# Substitutions in a nanobody against an Alcanivorax DNA-binding protein

Target, a DNA-binding protein from Alcanivorax: MALLLKGNVLGYKKVARTNNKTGEVIEQHYVGIQVPKENGYDGEAITYDIRISKQLFSEGLAAHYEKFKGQEVYVPVFPSVWKGEKSAGINWFFSGDGKPKGVKA

Starting nanobody, numbered sequentially: QVQLQESGGGLVQPGGSLRLSCAASGSIDDFSFVGWYRQAPGKQREPVAISAVGGPPLYAEPVKGRFTISRDNAQNKVYLQMNSLKPEDTAVYYCWLFNMETGRQSWGQGTQVTVSS

Folding the sequences together gives this model.
């Protein structure tokens, strides 16, 4: 089951990260979704980086979301808790086929 | 470790309302995420509502517009207001807190919600 994140599509980005143990550079794929900040100033927003899984990237999800840049959509997501040596957080992943919902024709 | 105890579950008719409460044994100020998960018989535990840091709450599609998550840090409680209940909402509901600084998750023991005519 997916949670729905309503926000404005910023587009795709690729991030290179270095594995601390091997020195290997690993590329990670994201779609940025911008939402209003709760209890923020007028116009203040936060960005969710929604991680594209290996499978969904191979299925073209990144290119699909590029078509929706600047549009407000519902994004199907799920949280994955992570804990590293010095930090922790939530990775937001696309759920199901990842395609946006609530889009207009 | 913060311990969580849910209450407010029970048997209700379709269309009814319930308010679930999650009481924490200590301060919840440091938890940047609070949420509710549910598990129906024979199904996996699934997220229902999450109050994300700095953003609006996220809801599962089947409950959007019917359920409202809230928190009261002064009383160390998290709530789930459940309106227009349907038989499909029948499940054990679990309170969940996540501390981003420590990486620790806290789960309640669950409260049964049964929606049946």
């Amino acid at each position: 089951m997916a949670l729905l994140l309503k926000g404005n599509v910023l587009g795709y980005k690729k991030v290179a990260r270095t594995n601390n143990k091997t020195g290997e550079v690993i590329e990670q794929h994201y779609v940025g979704i911008q939402v209003p900040k709760e209890n923020g100033y007028d116009g203040e927003a936060i960005t969710y980086d929604i991680r594209i899984s290996k499978q969904l990237f191979s299925e073209g999800l990144a290119a699909h979301y590029e078509k929706f840049k600047g549009q407000e959509v519902y994004v199907p997501v799920f949280p994955s808790v992570w804990k590293g040596e010095k930090s922790a957080g939530i990775n937001w992943f696309f759920s199901g086929d990842g395609k946006p919902k609530g889009v207009k024709a | 470790q913060v311990q969580l105890q849910e209450s407010g579950g029970g048997l209700v008719q379709p269309g009814g309302s319930l308010r679930l409460s999650c009481a924490a044994s200590g301060s919840i100020d440091d938890f940047s995420f609070v949420g509710w998960y549910r598990q129906a018989p024979g199904k996996q535990r699934e997220p229902v509502a999450i109050s994300a840091v700095g953003g609006p709450p996220l809801y599962a599609e089947p409950v959007k517009g019917r359920f409202t998550i809230s928190r009261d840090n002064a009383q160390n409680k998290v709530y789930l207001q459940m309106n227009s209940l349907k038989p499909e909402d029948t499940a054990v509901y679990y309170c969940w807190l996540f501390n981003m600084e420590t990486g620790r998750q806290s789960w309640g023991q669950g409260t049964q919600v049964t929606v049946s005519s």

Every structure and binding outcome described here was computed rather than measured.

## Mutant 1

Phenylalanine in place of Pro56 and serine in place of Leu58, both in the nanobody's CDR2, sharply impaired predicted binding. Pro56 had rested on target Val35, and Leu58 against target Leu3, Leu5 and Trp92. The mutant could not be placed reliably, so lost hydrophobic packing was only a plausible cause. The starting design remained the reference, the best so far.

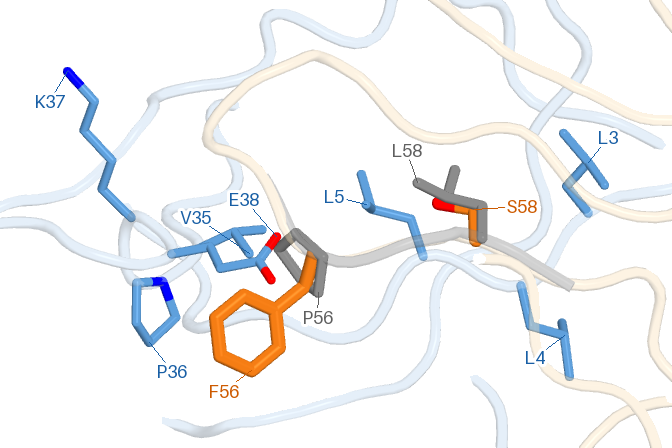
Phenylalanine at 56 and serine at 58 near target Leu3, Leu5 and Val35, with old side chains gray, new ones orange and target residues blue. Dashes in these pictures mark polar contacts in a single prediction; the discussion ignores those that don't recur across predictions.

## Mutant 2

Lysine in place of Phe33, in CDR1, had a strongly unfavorable effect on computed binding. The ring had lain against target Ile90, a nonpolar surface that probably suited a charge poorly, although no dependable complex emerged to show this.

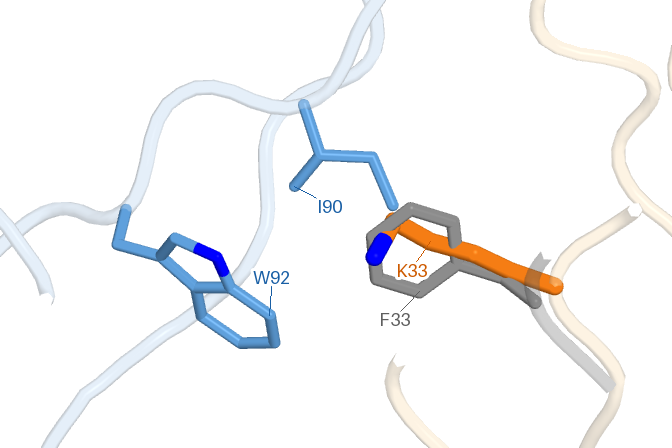
Lysine in place of Phe33, with target Ile90 and Trp92.

## Mutant 3

When introduced together, tyrosine in place of Phe33 and asparagine in place of Met100 improved predicted binding, and this mutant became the reference. Tyr33 kept an aromatic ring on target Ile90, which the nanobody's framework Trp96 now also reached. In CDR3, Asn100 only grazed target Ala88 and Gly89, as methionine had. A polar residue may have suited that peripheral spot, but neither substitution was tested alone.

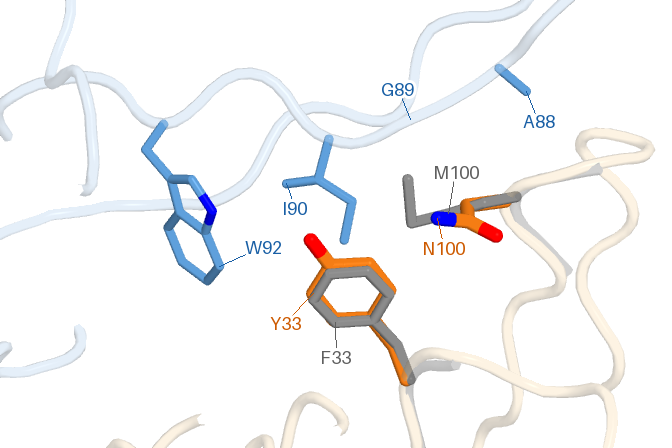
Tyrosine at 33 and asparagine at 100, with target Ala88, Gly89, Ile90 and Trp92.

## Mutant 4

Glutamate in place of Leu58, tryptophan in place of Asn100 and leucine in place of Gln105 seemed to diminish modelled affinity greatly. The nanobody sat differently: residue 58 left its hydrophobic patch for target Met1 and Ala2, while Trp100 met target Leu5, Tyr48 and Trp92. Leu105 extended beyond target Val81 to Ala88, Gly89 and Ile90. This new packing apparently could not make up for the original arrangement.

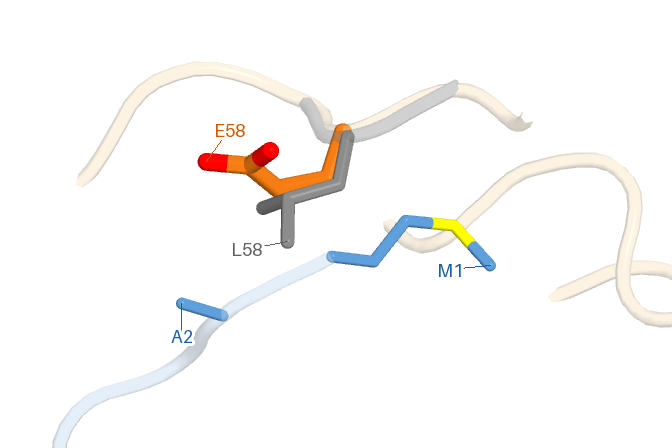
Glutamate in place of Leu58 near target Met1 and Ala2, with the old binder laid onto the new pose.

## Mutant 5

With tryptophan in place of Ile50, serine in place of Tyr59 and serine in place of Gly103, the computed change in binding was a large decrease. Trp50 reached past target Leu3 to Pro79, Ile90 and Trp92, Ser59 kept the backbone hydrogen bond to target Leu4, and Ser103 settled against target Ala88. However, the nanobody's Glu61 lost a salt bridge to target Lys101, its Lys64 left target Leu4, and its Trp96 left target Ile90. Those losses may have outweighed the gains.

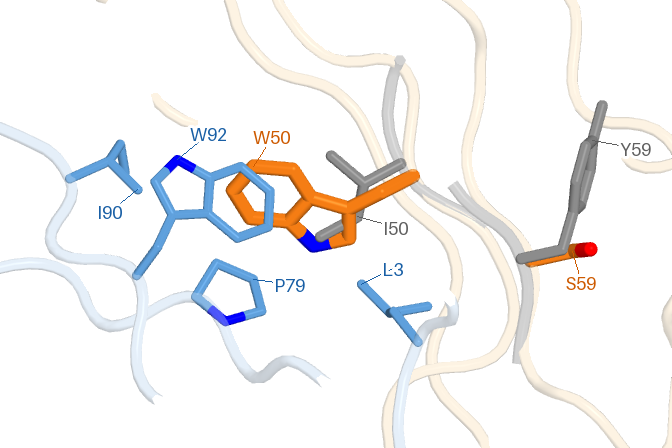
Tryptophan at 50 and serine at 59, with target Leu3, Pro79, Ile90 and Trp92.

## Mutant 6

Arginine in place of Gly54, asparagine in place of Gly55 and tyrosine in place of Phe98 gave a binder predicted to be looser than the reference. Arg54 kept the backbone hydrogen bond to target Glu38 but lay against the target's like-charged Lys37. Asn55 added a hydrogen bond to target Tyr48, and Tyr98 bonded to the backbone of target Trp82 and Gly89. The nanobody's Trp96 again left target Ile90, but no single cause could be assigned.

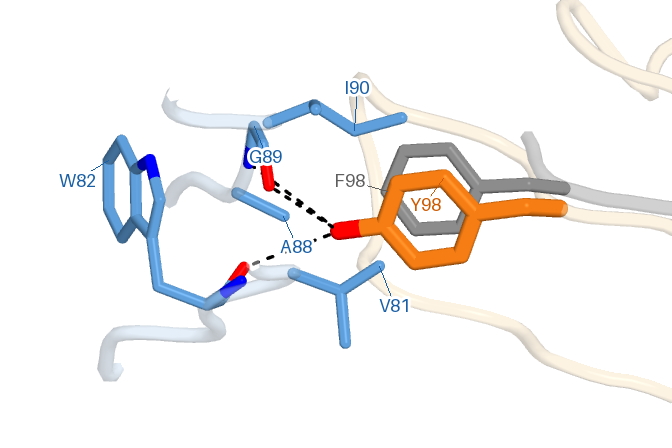
Tyrosine in place of Phe98, with target Val81, Trp82, Gly89 and Ile90.

## Mutant 7

Alanine in place of Gly55 was worth a look, because it improved predicted binding, and it was carried into the reference. Glycine had skimmed target Glu38 and Ile46, and alanine added only a brush with target Tyr48. Those contacts hardly explained the gain; the methyl group may have steadied the CDR2 loop.

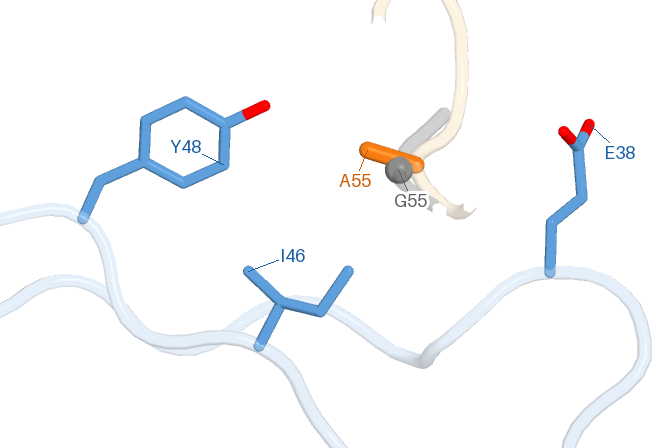
Alanine in place of Gly55, with target Glu38, Ile46 and Tyr48.

## Mutant 8

Leucine in place of Pro56, tyrosine in place of Leu58 and glycine in place of Thr102 had a very unfavorable effect on modelled binding. No trustworthy placement was found. As in the first mutant, the residues facing target Val35 and the Leu3, Leu5 and Trp92 patch had both been replaced, suggesting that at least one needed its particular shape.

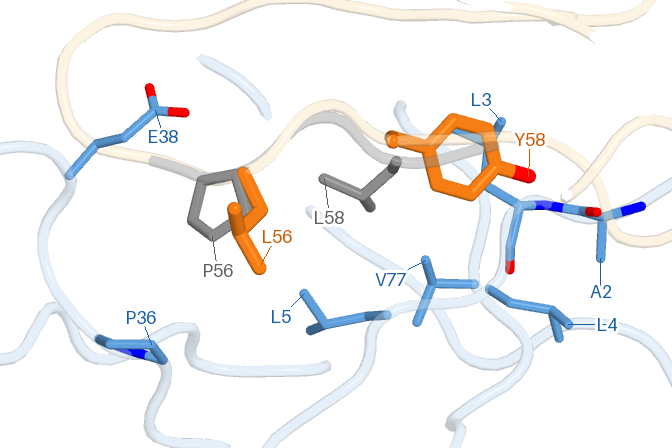
Leucine at 56 and tyrosine at 58, laid onto the earlier pose near target Leu3, Leu5 and Pro36.

## Mutant 9

Introduced into this binder, asparagine in place of Phe31, arginine in place of Gly54 and glutamate in place of Gln105 improved computed binding, and all three entered the reference. Residue 31 made no steady contact before or after, and residue 105 stayed on target Val81. Arg54 lay against target Lys37 and kept the backbone bond to Glu38, so the neighboring like charge was evidently tolerable. Nearby, Ala55 now packed against target Tyr48 and Pro56 reached target Pro36, perhaps reflecting a better-seated CDR2. No one substitution could take the credit.

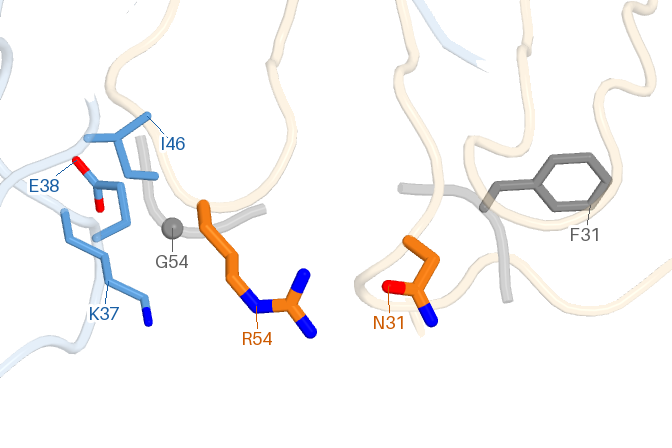
Arginine at 54 and asparagine at 31, with target Lys37, Glu38 and Ile46.

## Mutant 10

Leucine in place of both Ile50 and Ala55 appeared to cut predicted affinity sharply. Leu50 added target Trp92 to its Leu3 contact, and Leu55 spread from target Tyr48 to Leu5 and Val35. Meanwhile the nanobody's Pro56 lost target Val35 and Pro36, as though its bulkier neighbor had displaced it.

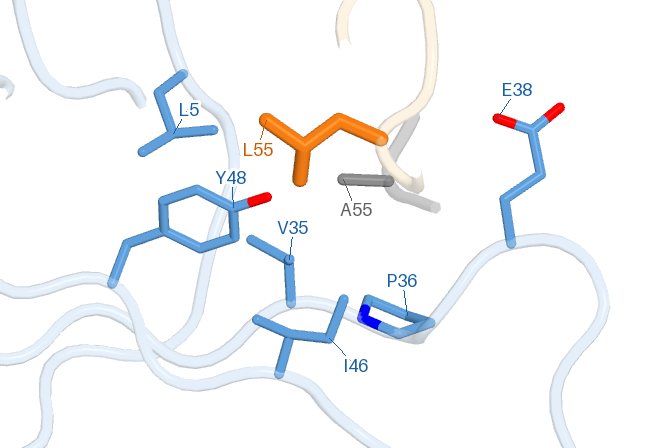
Leucine in place of Ala55, with target Leu5, Val35, Pro36 and Tyr48.

## Mutant 11

For tyrosine in place of Phe98 alone, there was essentially no change in computed binding, and the reference kept phenylalanine. The ring still covered target Val81, Gly89 and Ile90, and its hydroxyl bonded to the backbone of target Trp82 and Gly89. The cost of desolvating that hydroxyl, or the nanobody's Glu105 slipping off target Val81, may have cancelled any benefit.

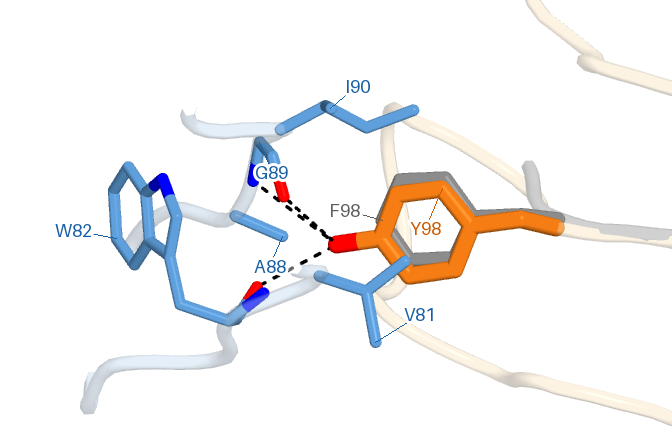
Tyrosine at 98 among target Val81, Trp82, Ala88, Gly89 and Ile90.

## Mutant 12

Lysine in place of Arg54 gave a binder predicted to be on par with the reference, and arginine stayed. Lysine preserved the positive charge, the packing against target Lys37 and the backbone bond to Glu38, as expected of a conservative exchange. A new contact between the nanobody's Ala55 and target Ile46 brought no evident advantage.

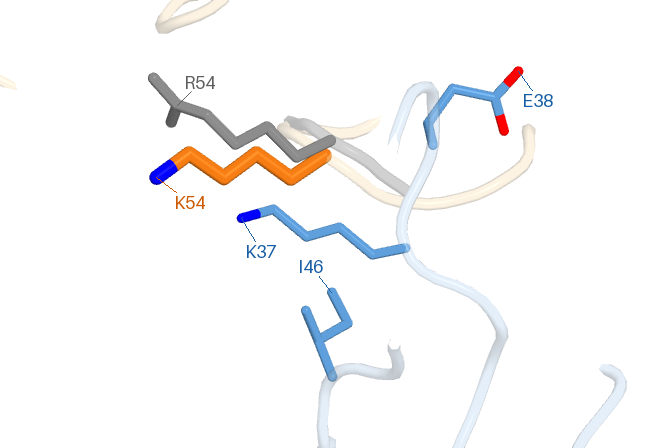
Lysine in place of Arg54, with target Lys37, Glu38 and Ile46.

## Mutant 13

Phenylalanine in place of Glu105 was worth a look, because it impaired predicted binding. Both side chains lay on target Val81, and the nanobody even gained contacts from Pro47 to target Met1 and from Phe98 to target Ala88. The contacts did not account for the loss.

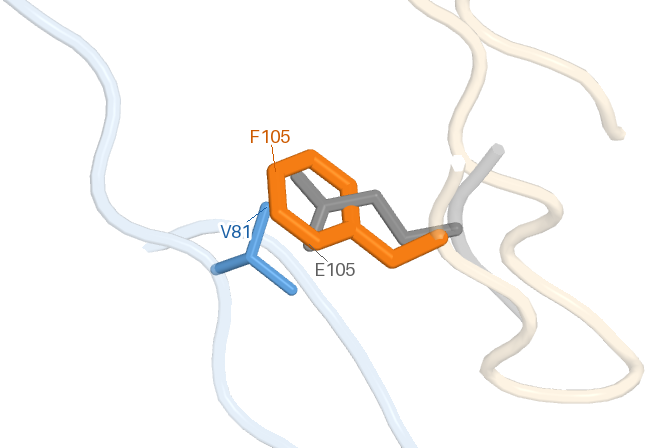
Phenylalanine in place of Glu105, with target Val81.

## Mutant 14

Isoleucine in place of Arg54, tyrosine in place of Phe98 and aspartate in place of Thr102 were unfavorable for modelled binding. Ile54 removed the like charge beside target Lys37 and reached target Ile46, while Tyr98 made its earlier hydrogen bonds. However, residue 102 lost its backbone bond to target Lys83, and Glu105 left target Val81, so a loosened CDR3 may have been responsible.

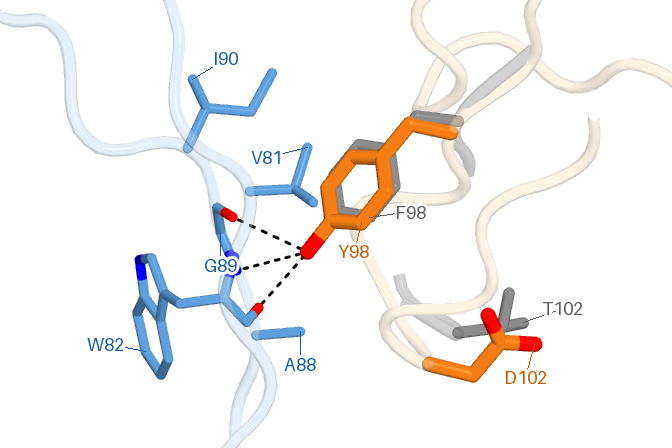
Tyrosine at 98 and aspartate at 102, with target Val81, Trp82, Ala88 and Gly89.

## Mutant 15

With threonine in place of Val53, valine in place of Leu58 and phenylalanine in place of Tyr59, computed binding decreased. Residue 53 lost a marginal touch on target Ile46, while Phe59 kept the backbone bond to target Leu4. The shorter Val58 met target Leu3, Leu4 and Leu5 but missed Trp92, which plausibly contributed, along with the nanobody's Pro56 leaving target Pro36.

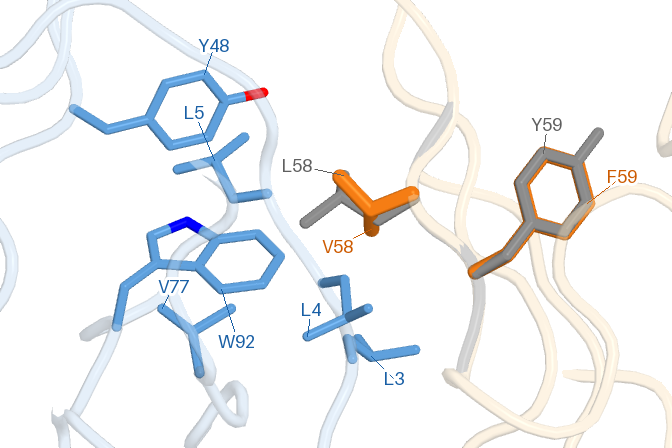
Valine at 58 and phenylalanine at 59, with target Leu3, Leu4, Leu5 and Trp92.

## Mutant 16

Histidine in place of Ala55 and methionine in place of Pro56 seemed to weaken predicted affinity greatly. His55 reached target Val35 as well as Tyr48, but Met56 found no steady partner where proline had held target Val35 and Pro36. The nanobody's Lys64 also left target Leu4. Again, extra bulk at 55 apparently could not replace the proline's packing.

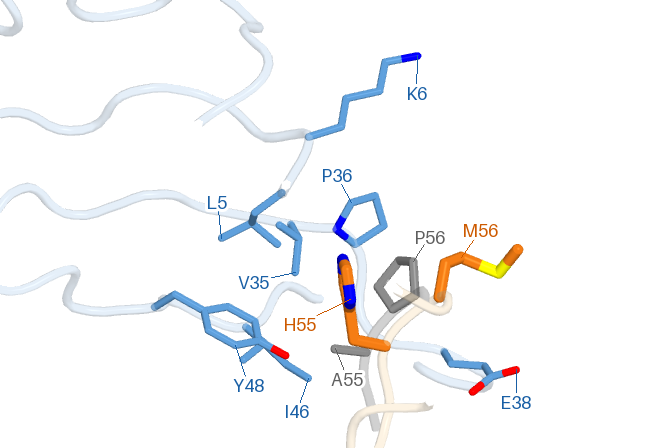
Histidine at 55 and methionine at 56, with target Val35, Pro36 and Tyr48.

## Mutant 17

For aspartate in place of Ile50 and threonine in place of Asn100, the change in computed binding was a steep drop. The complex could not be modelled with confidence. Since Ile50 had leaned on target Leu3 while Asn100 was peripheral, a charge facing that nonpolar surface was the likelier cause.

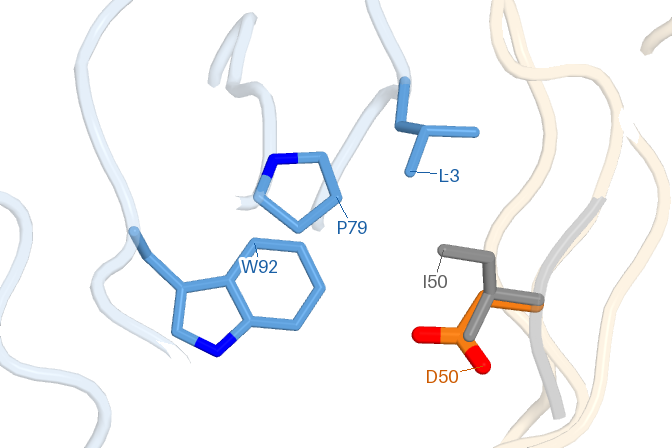
Aspartate in place of Ile50, laid onto the earlier pose near target Leu3, Pro79 and Trp92.

## The final design and what the target wants

The best design was mutant 9, predicted to bind far better than the start: QVQLQESGGGLVQPGGSLRLSCAASGSIDDNSYVGWYRQAPGKQREPVAISAVRAPPLYAEPVKGRFTISRDNAQNKVYLQMNSLKPEDTAVYYCWLFNNETGRESWGQGTQVTVSS

It carried Asn31, Tyr33, Arg54, Ala55, Asn100 and Glu105.

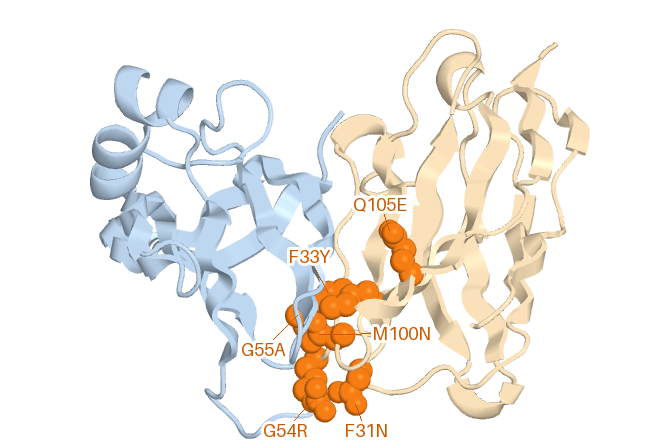
The whole final complex, with the target pale blue, the binder pale orange and side chains that differ from the start as orange spheres.

The predictions favored a closely fitted, mostly nonpolar CDR2: Ile50 on target Leu3, Leu58 across target Leu3, Leu5 and Trp92, and Pro56 on target Val35 and Pro36, beside a small alanine at 55. Backbone hydrogen bonds from positions 54 and 59 to target Glu38 and Leu4 survived several side-chain changes, and arginine and lysine served about equally at 54.

They also favored aromatic rings at 33 and 98 over target Ile90, with either phenylalanine or tyrosine at 98, and glutamate rather than phenylalanine at 105. The best model retained Thr102's backbone bond to target Lys83 and framework contacts from Glu61 to target Lys101 and from Lys64 to target Leu4.

The predictions disfavored charges at 33, 50 or 58, bulk at 50 or 55, and replacement of Pro56 or Leu58, although most of that evidence came from combined substitutions. Added contacts were generally a poor trade when established ones were lost.